The target is a protein annotated as leucyl-tRNA synthetase from Gammaproteobacteria, and the chain shown may be just one domain of it.

Target sequence: MTRYLSAFCLLLPATLMGAQVEREYNPDSGIETVQVEHPGMSLQLLPLNRDYVAAVFSARGLPPDIVASTRQYCTFGTILRNIGDEVLEYDLTRWRYVTPDGRTHRVKTKTEWLEEWRGRNLAFRWVLLHEAQTYQPGDWGQGFTTVELPPGTRFDLHYVWTQGGELHEAKLEDVRCAPEGVPQSAP

The starting design, a minibinder of 65 residues: NEEELEDELERLVMNLLMKLLRKMNSGEKALKKGIKAVQEVFAKIKKAKSTKEQIEIVKQFLKEN

Modelled complex:
């Protein structure tokens, strides 16, 4: 009768299960897209050239001074998906970015942009990602998000969401704003 | 209803803007072409007489781009 179980207490490190981060850099444009996949949530960031951003806002009828102010920001086409089986909630007012100097900043939200535009009789909201949303399983959304950084700047994004009533916090390092221009096109 | 049509238009417009964005990653010529496409689609949207017509305009640009 064997009574001796070797109790292997596996000292597993707390396994950080596992955001999978994928990056795609295009040397012709200097643009790096990034996608991160968590078990229940997917986030994709597509940097936008600020001339394109200006063209979008101008074509939507924003006045020249407002269009010019958008050039002080780097902008990301942002896609957020609920890929889990529980309700997902996000609120961009809880998101932060950290610049190379180590300082922490707030992401500028759609609500904050619309407040600045108050009194200008502007009704354009299609472009900007909603400040907060609730997604059922399989739901997703997209829109522009903005951080007050010059072209070509890197930052770390600190983002949060709630899923199934549980708070999730994550960090995406070395997110890059689109460069000022693009490299010369190859023939 | 009209609210559903406007929601569909918003989604289609954002899809077009994101599709054009992905093409711009291929260089300066692609960037200029994408900017021109944005200007053209919204100029046509501005002239349209209904949300249904605006939807069709954006669908055509999505097919062409």

The target's site combines a largely hydrophobic strand surface (L46, G77, I79, F144) with a helical stretch (Y52, A55, V56, A59) and a loop bearing W126 and V127. Polar and charged groups come from target Q44, D51, R60, R125 and Q142. The binder lays its first helix along the loop and strands, while its second helix meets the helical stretch. All structures and binding effects here are computed predictions, not measurements.

Round 1 introduces R22K, which seems inconsequential for predicted binding. In the binder's first helix, R22 hydrogen-bonds to target Q44 and rests against target L46. Lysine keeps the packing and gives up the hydrogen bond, which suggests that this bond contributes little. The starting design is retained.

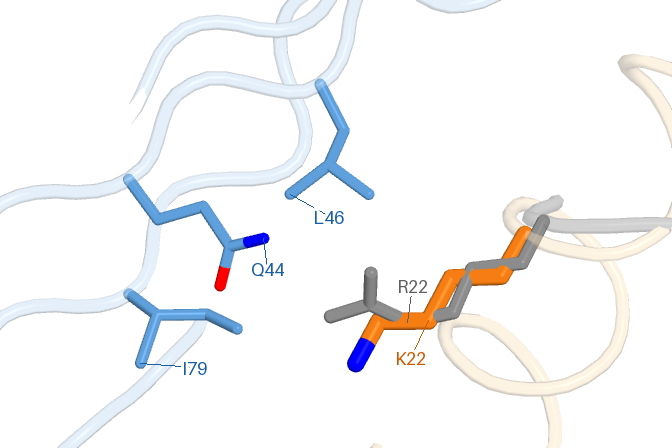
R22K is shown with the old side chain in gray, the new one in orange, and target Q44, L46 and I79 in blue. In every panel, a dashed line is a polar contact in that particular model; the description keeps to bonds found in a majority of the models.

In round 2, with E28V+F42S, the binder is predicted to hold the target far more loosely. Loop residue E28 lies against target V182, whereas valine only grazes target Q184. In the second helix, F42 covers target A59 and R60, but serine hardly reaches A59. Losing the aromatic surface is a plausible cause, although the pair does not isolate it. Neither mutation is kept.

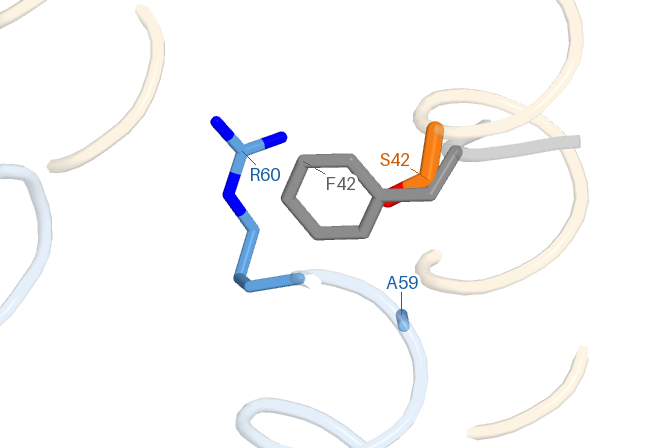
F42S is shown beside target A59 and R60.

After E28K+I45V in round 3, the binder shows a gain in predicted affinity. K28 gives up the contact with target V182, and position 45, in the second helix, has no lasting contact before or after. Elsewhere, binder N25 gains a hydrogen bond to the backbone of target P47, and the backbone of binder S26 gains one to target N26. The benefit may therefore be indirect. Both mutations enter the best design so far.

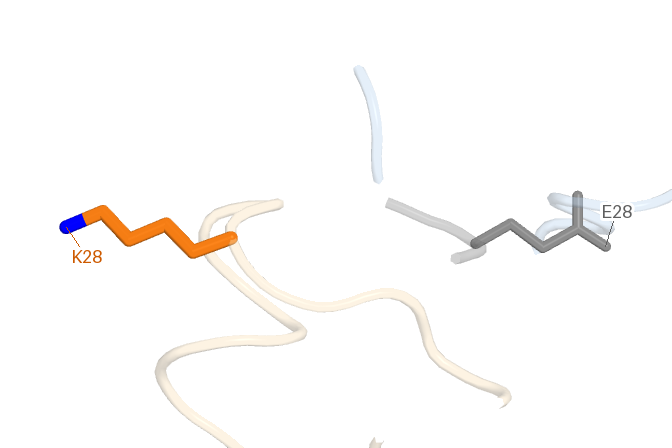
E28K is shown with the old binder laid onto the new pose and no target residue near enough to draw.

In round 4, E6D+I35K is predicted to be highly detrimental to binding. Aspartate at position 6, in the first helix, preserves the salt bridge to target R125. In the second helix, I35 fits against target D51, Y52 and A55, while lysine retains only A55. Binder S26 also loses its hydrogen bond. A branched hydrocarbon probably suits this patch better than a flexible, charged chain. The pair is dropped.

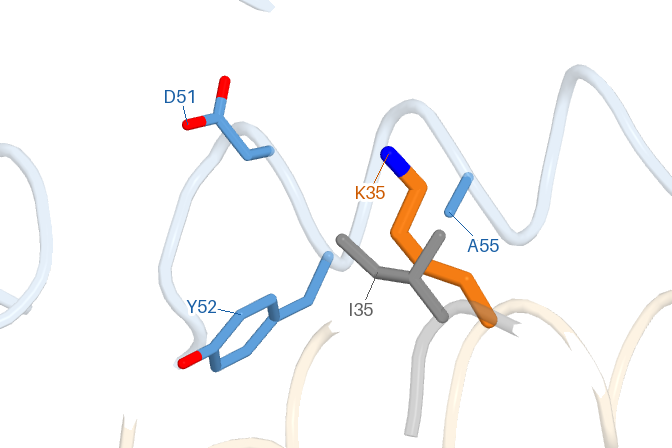
I35K is shown with target D51, Y52 and A55.

Carrying L17I+K32R in round 5, the binder is expected to be much weaker than the best design so far. In the first helix, I17 keeps leucine's backbone hydrogen bond to target Y52 and its contact with V56, and adds packing against target Y52 and F144. Position 32, previously free in the second helix, now reaches target Q184, while binder R22 loses its bond to target Q44. These contacts do not explain so large a loss. Both mutations are discarded.

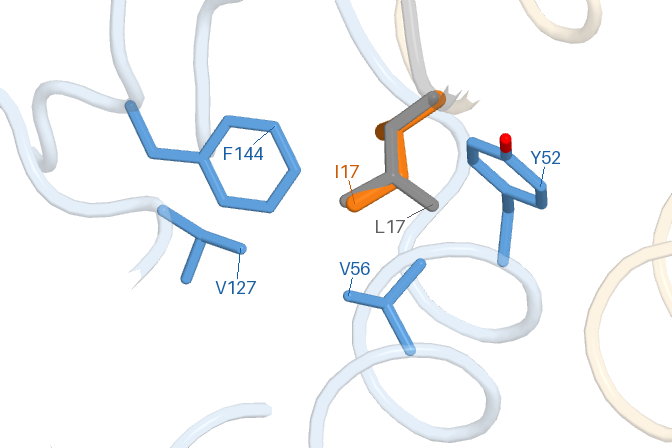
L17I is shown among target Y52, V56, V127 and F144.

In round 6, E10V+L21F appears strongly unfavorable to predicted binding. Both sit in the first helix, where position 10 touches target W126 either way. L21 nestles against target L46 and L48, and phenylalanine extends to target I31, P47 and Y52 as well. However, the hydrogen bonds gained in round 3 disappear, so the larger ring may displace the end of the helix. The pair is not kept.

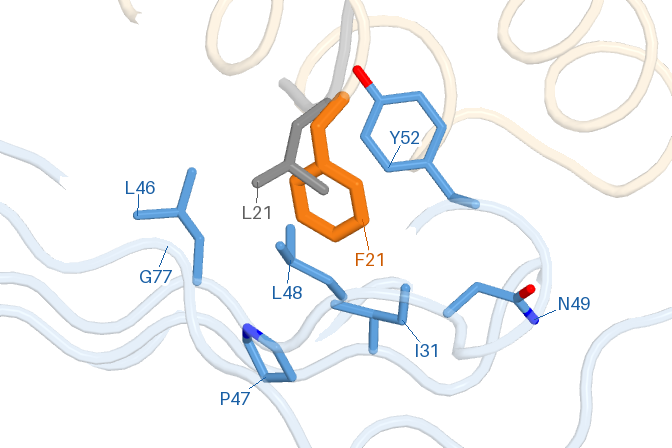
L21F is shown with surrounding target residues, including I31, L46, P47, L48 and Y52.

Once L20F+F42D is introduced in round 7, modelled binding is far looser. In the first helix, L20 skims target Y52, and phenylalanine finds no stable partner. D42 trades packing against target A59 and R60 for a salt bridge to R60. Binder L17 moves from target Y52 and V56 to R60, binder M18 exchanges target I79 for F144, and binder E10 pairs with target K110. The new salt bridges apparently cannot replace the original packing, and the pair is dropped.

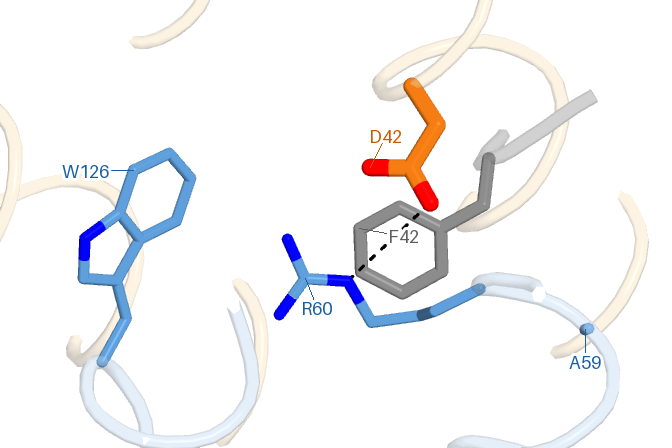
F42D is shown near target A59, R60 and W126.

After M14W+L21Y in round 8, the binder shows a large loss in computed affinity. In the first helix, M14 lies against target V127, Q142, G143 and F144; tryptophan gains G77 but loses V127 and F144. Y21 keeps leucine's contacts, adds target N49 and Y52, and hydrogen-bonds to the target backbone at P47 and N49. Between them, binder M18 leaves target G77 and I79 for F144, suggesting that the bulky rings disturb the fit on the strands. Neither is carried forward.

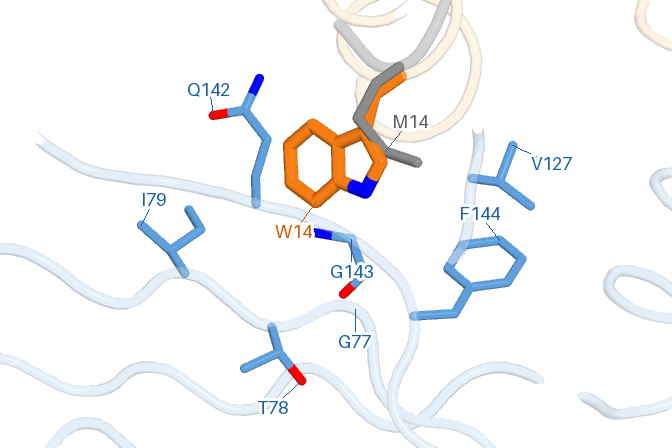
M14W is shown with nearby target residues, including G77, V127, Q142, G143 and F144.

In round 9, M24A is neutral for predicted binding. Near the end of the first helix, alanine still touches target Y52, as methionine does. Binder L20 and L21 also settle against that ring, perhaps compensating for the shorter side chain, while binder N25 loses its backbone bond to target N26. M24 stays.

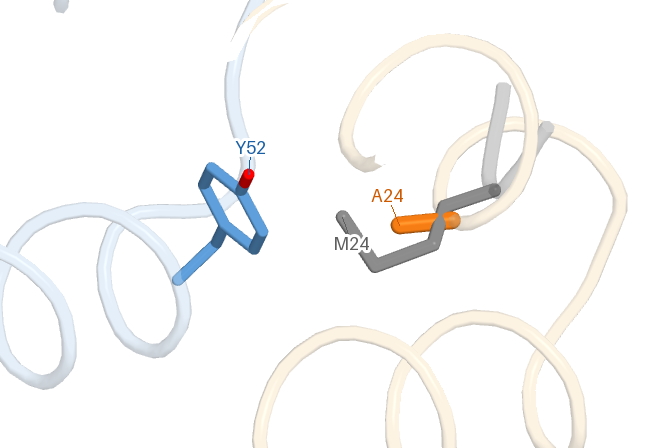
M24A is shown beside target Y52.

Carrying V13K+M24I in round 10, the binder is predicted to be weaker than the best design so far. First-helix positions 13 and 24 still meet target W126 and Y52, respectively, but the binder shifts. Its M14 and L17 gain target W126 and its M18 swaps target I79 for F144, while the salt bridge to target R125 and the hydrogen bond to target Y52 break. Either mutation could drive the movement, and both are discarded.

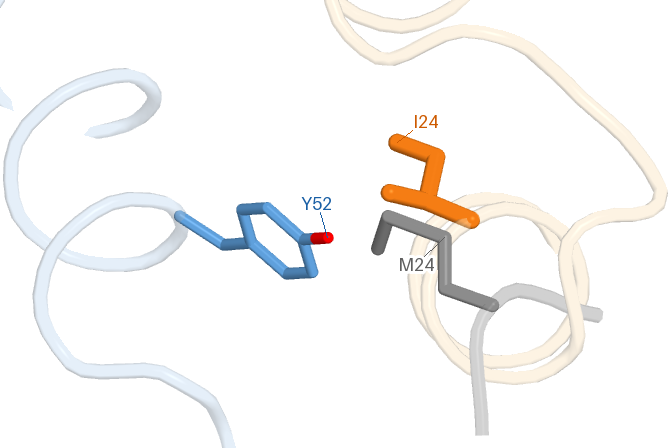
M24I is shown beside target Y52.

In round 11, L20F alone seems inconsequential for modelled binding. Either side chain only brushes target Y52, and the loss of the bond from binder R22 to target Q44 is again tolerated. This points to F42D as the main source of the loss in round 7. L20 is retained.

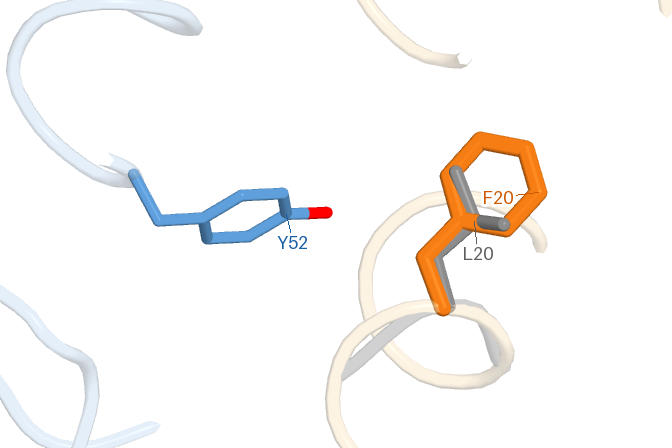
L20F is shown beside target Y52.

With A30T in round 12, the binder is predicted to bind more tightly. Neither alanine nor threonine at this loop position stays in touch with the target. Binder L17 gains contact with target V127, and binder N25 loses a backbone bond to target S29. Threonine may alter how the loop holds the helices, but the contacts give no clear explanation. A30T joins the best design so far.

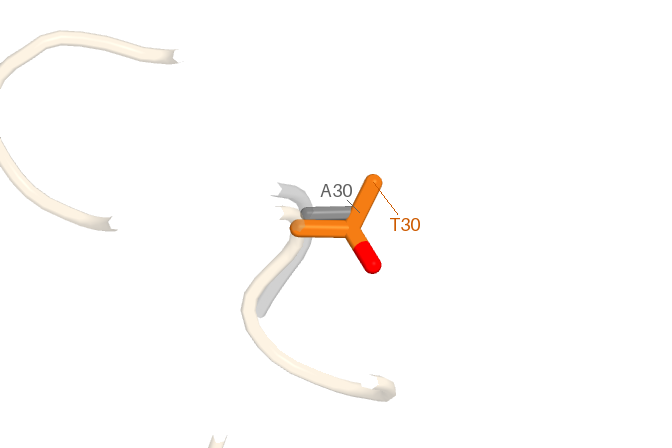
A30T is shown with no target residue near enough to draw.

After E6R+M18N in round 13, predicted affinity falls steeply. Reversing the charge at position 6 removes the salt bridge to target R125. M18 spans target L46, G77, I79 and Q142, whereas the shorter, polar asparagine only hydrogen-bonds to Q142. Binder V13 and L17 also lose target W126 and V127, respectively. Both the lost charge pairing and the uncovered hydrophobic surface could matter. The pair is dropped.

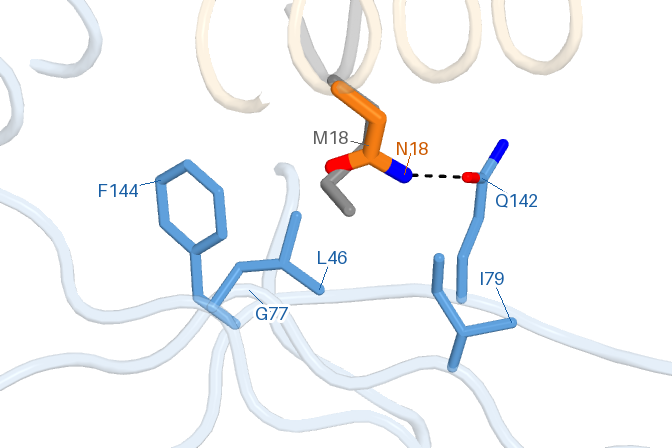
M18N is shown with target L46, G77, I79, Q142 and F144.

In round 14, K33R is computed to be neutral for binding. This second-helix position keeps its positive charge and engages the target with neither side chain. Binder L17 loses target V127 at no evident cost. K33 stays.

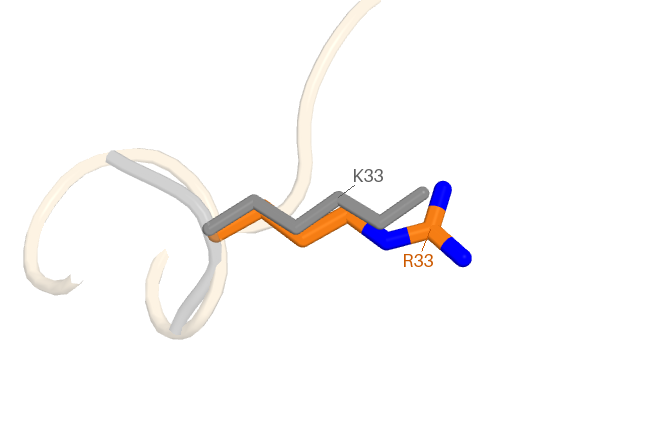
K33R is shown with no target residue near enough to draw.

Carrying N15D+N25I in round 15, the binder is expected to be stronger than the best design so far. In the first helix, D15 preserves the hydrogen bond to target Q142. At the end of that helix, N25 touches target I31 and hydrogen-bonds to target N26 and P47. Isoleucine instead packs against target N26, I31, T33 and L46, with a backbone bond to target S29. Binder L17 again loses target V127. Broader nonpolar packing may explain the gain, although neither mutation is tested alone. Both are kept.

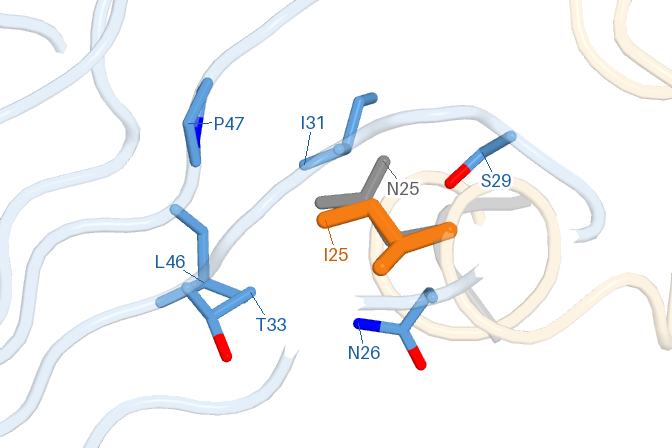
N25I is shown among target N26, S29, I31, T33, L46 and P47.

In round 16, V13K+L21D appears very unfavorable to predicted binding. V13 rests on target W126, but lysine here sits near the like charge of target R60. L21 contacts target L46, L48 and Y52, while aspartate retains only L48. Repulsion and a carboxylate on a hydrophobic patch are both plausible costs, and a new salt bridge from binder E10 to target R60 does not rescue the pair. It is discarded.

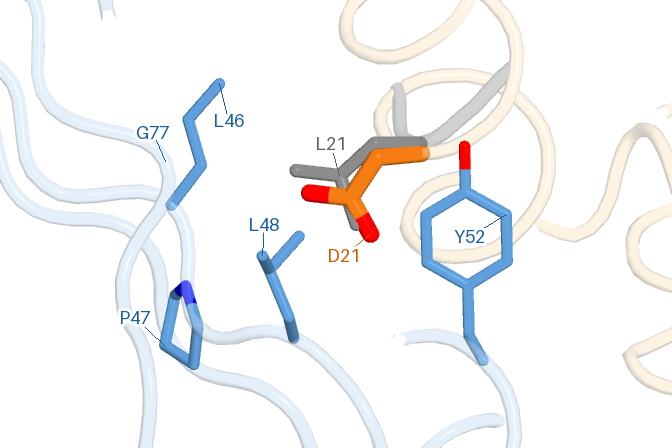
L21D is shown with target L46, P47, L48, Y52 and G77.

Once L21I+L31E is introduced in round 17, modelled binding is looser. I21 keeps leucine's partners and adds target F144. In the second helix, E31 still touches target N49, as leucine does, but brings a negative charge close to target D51. That repulsion may be responsible, though the altered branching at position 21 could also contribute. Neither mutation is kept.

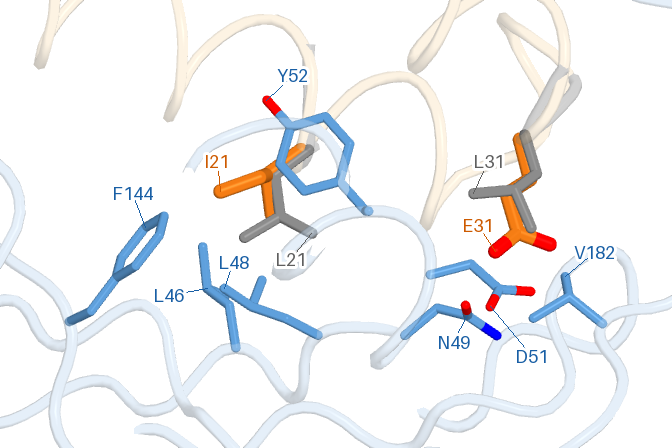
L21I+L31E is shown with nearby target residues, including L46, L48, N49, D51, Y52 and F144.

The overall best design comes from round 15. It carries N15D+N25I+E28K+A30T+I45V and is predicted to bind far better than the start, with a confidently modelled interface.

Final sequence: NEEELEDELERLVMDLLMKLLRKMISGKKTLKKGIKAVQEVFAKVKKAKSTKEQIEIVKQFLKEN

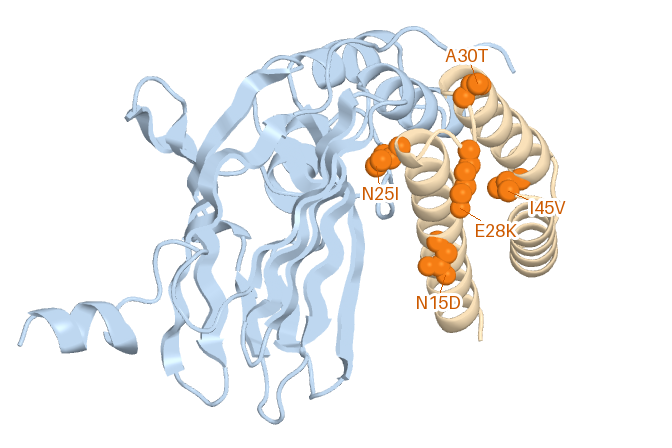
The final complex is shown with the target in pale blue, the binder in pale orange, and side chains that differ from the start as orange spheres.

For this target, the predictions favor a first helix with medium-sized hydrophobic side chains. Binder M14, M18 and L21 cover the strand surface, V13 meets target W126, L17 meets target V56, and I25 extends the packing toward target I31 and T33. The second helix supplies nonpolar L31, I35 and V38 around target N49 to V56, and aromatic F42 against target A59, R60 and W126. Acidic binder residues suit the polar partners, with E6 and E10 pairing with target R125 and D15 bonding to target Q142. Away from direct contact, the predictions also favor T30, and K28 together with V45.

The changes to avoid, inferred mostly from paired mutations, are bulky rings at binder positions 14 and 21, polar or charged replacements at 13, 18, 21, 35 and 42, and like charges near target D51, R60 or R125. Even isoleucine in place of L17 or L21 deserves caution, since added contacts alone do not ensure better predicted binding.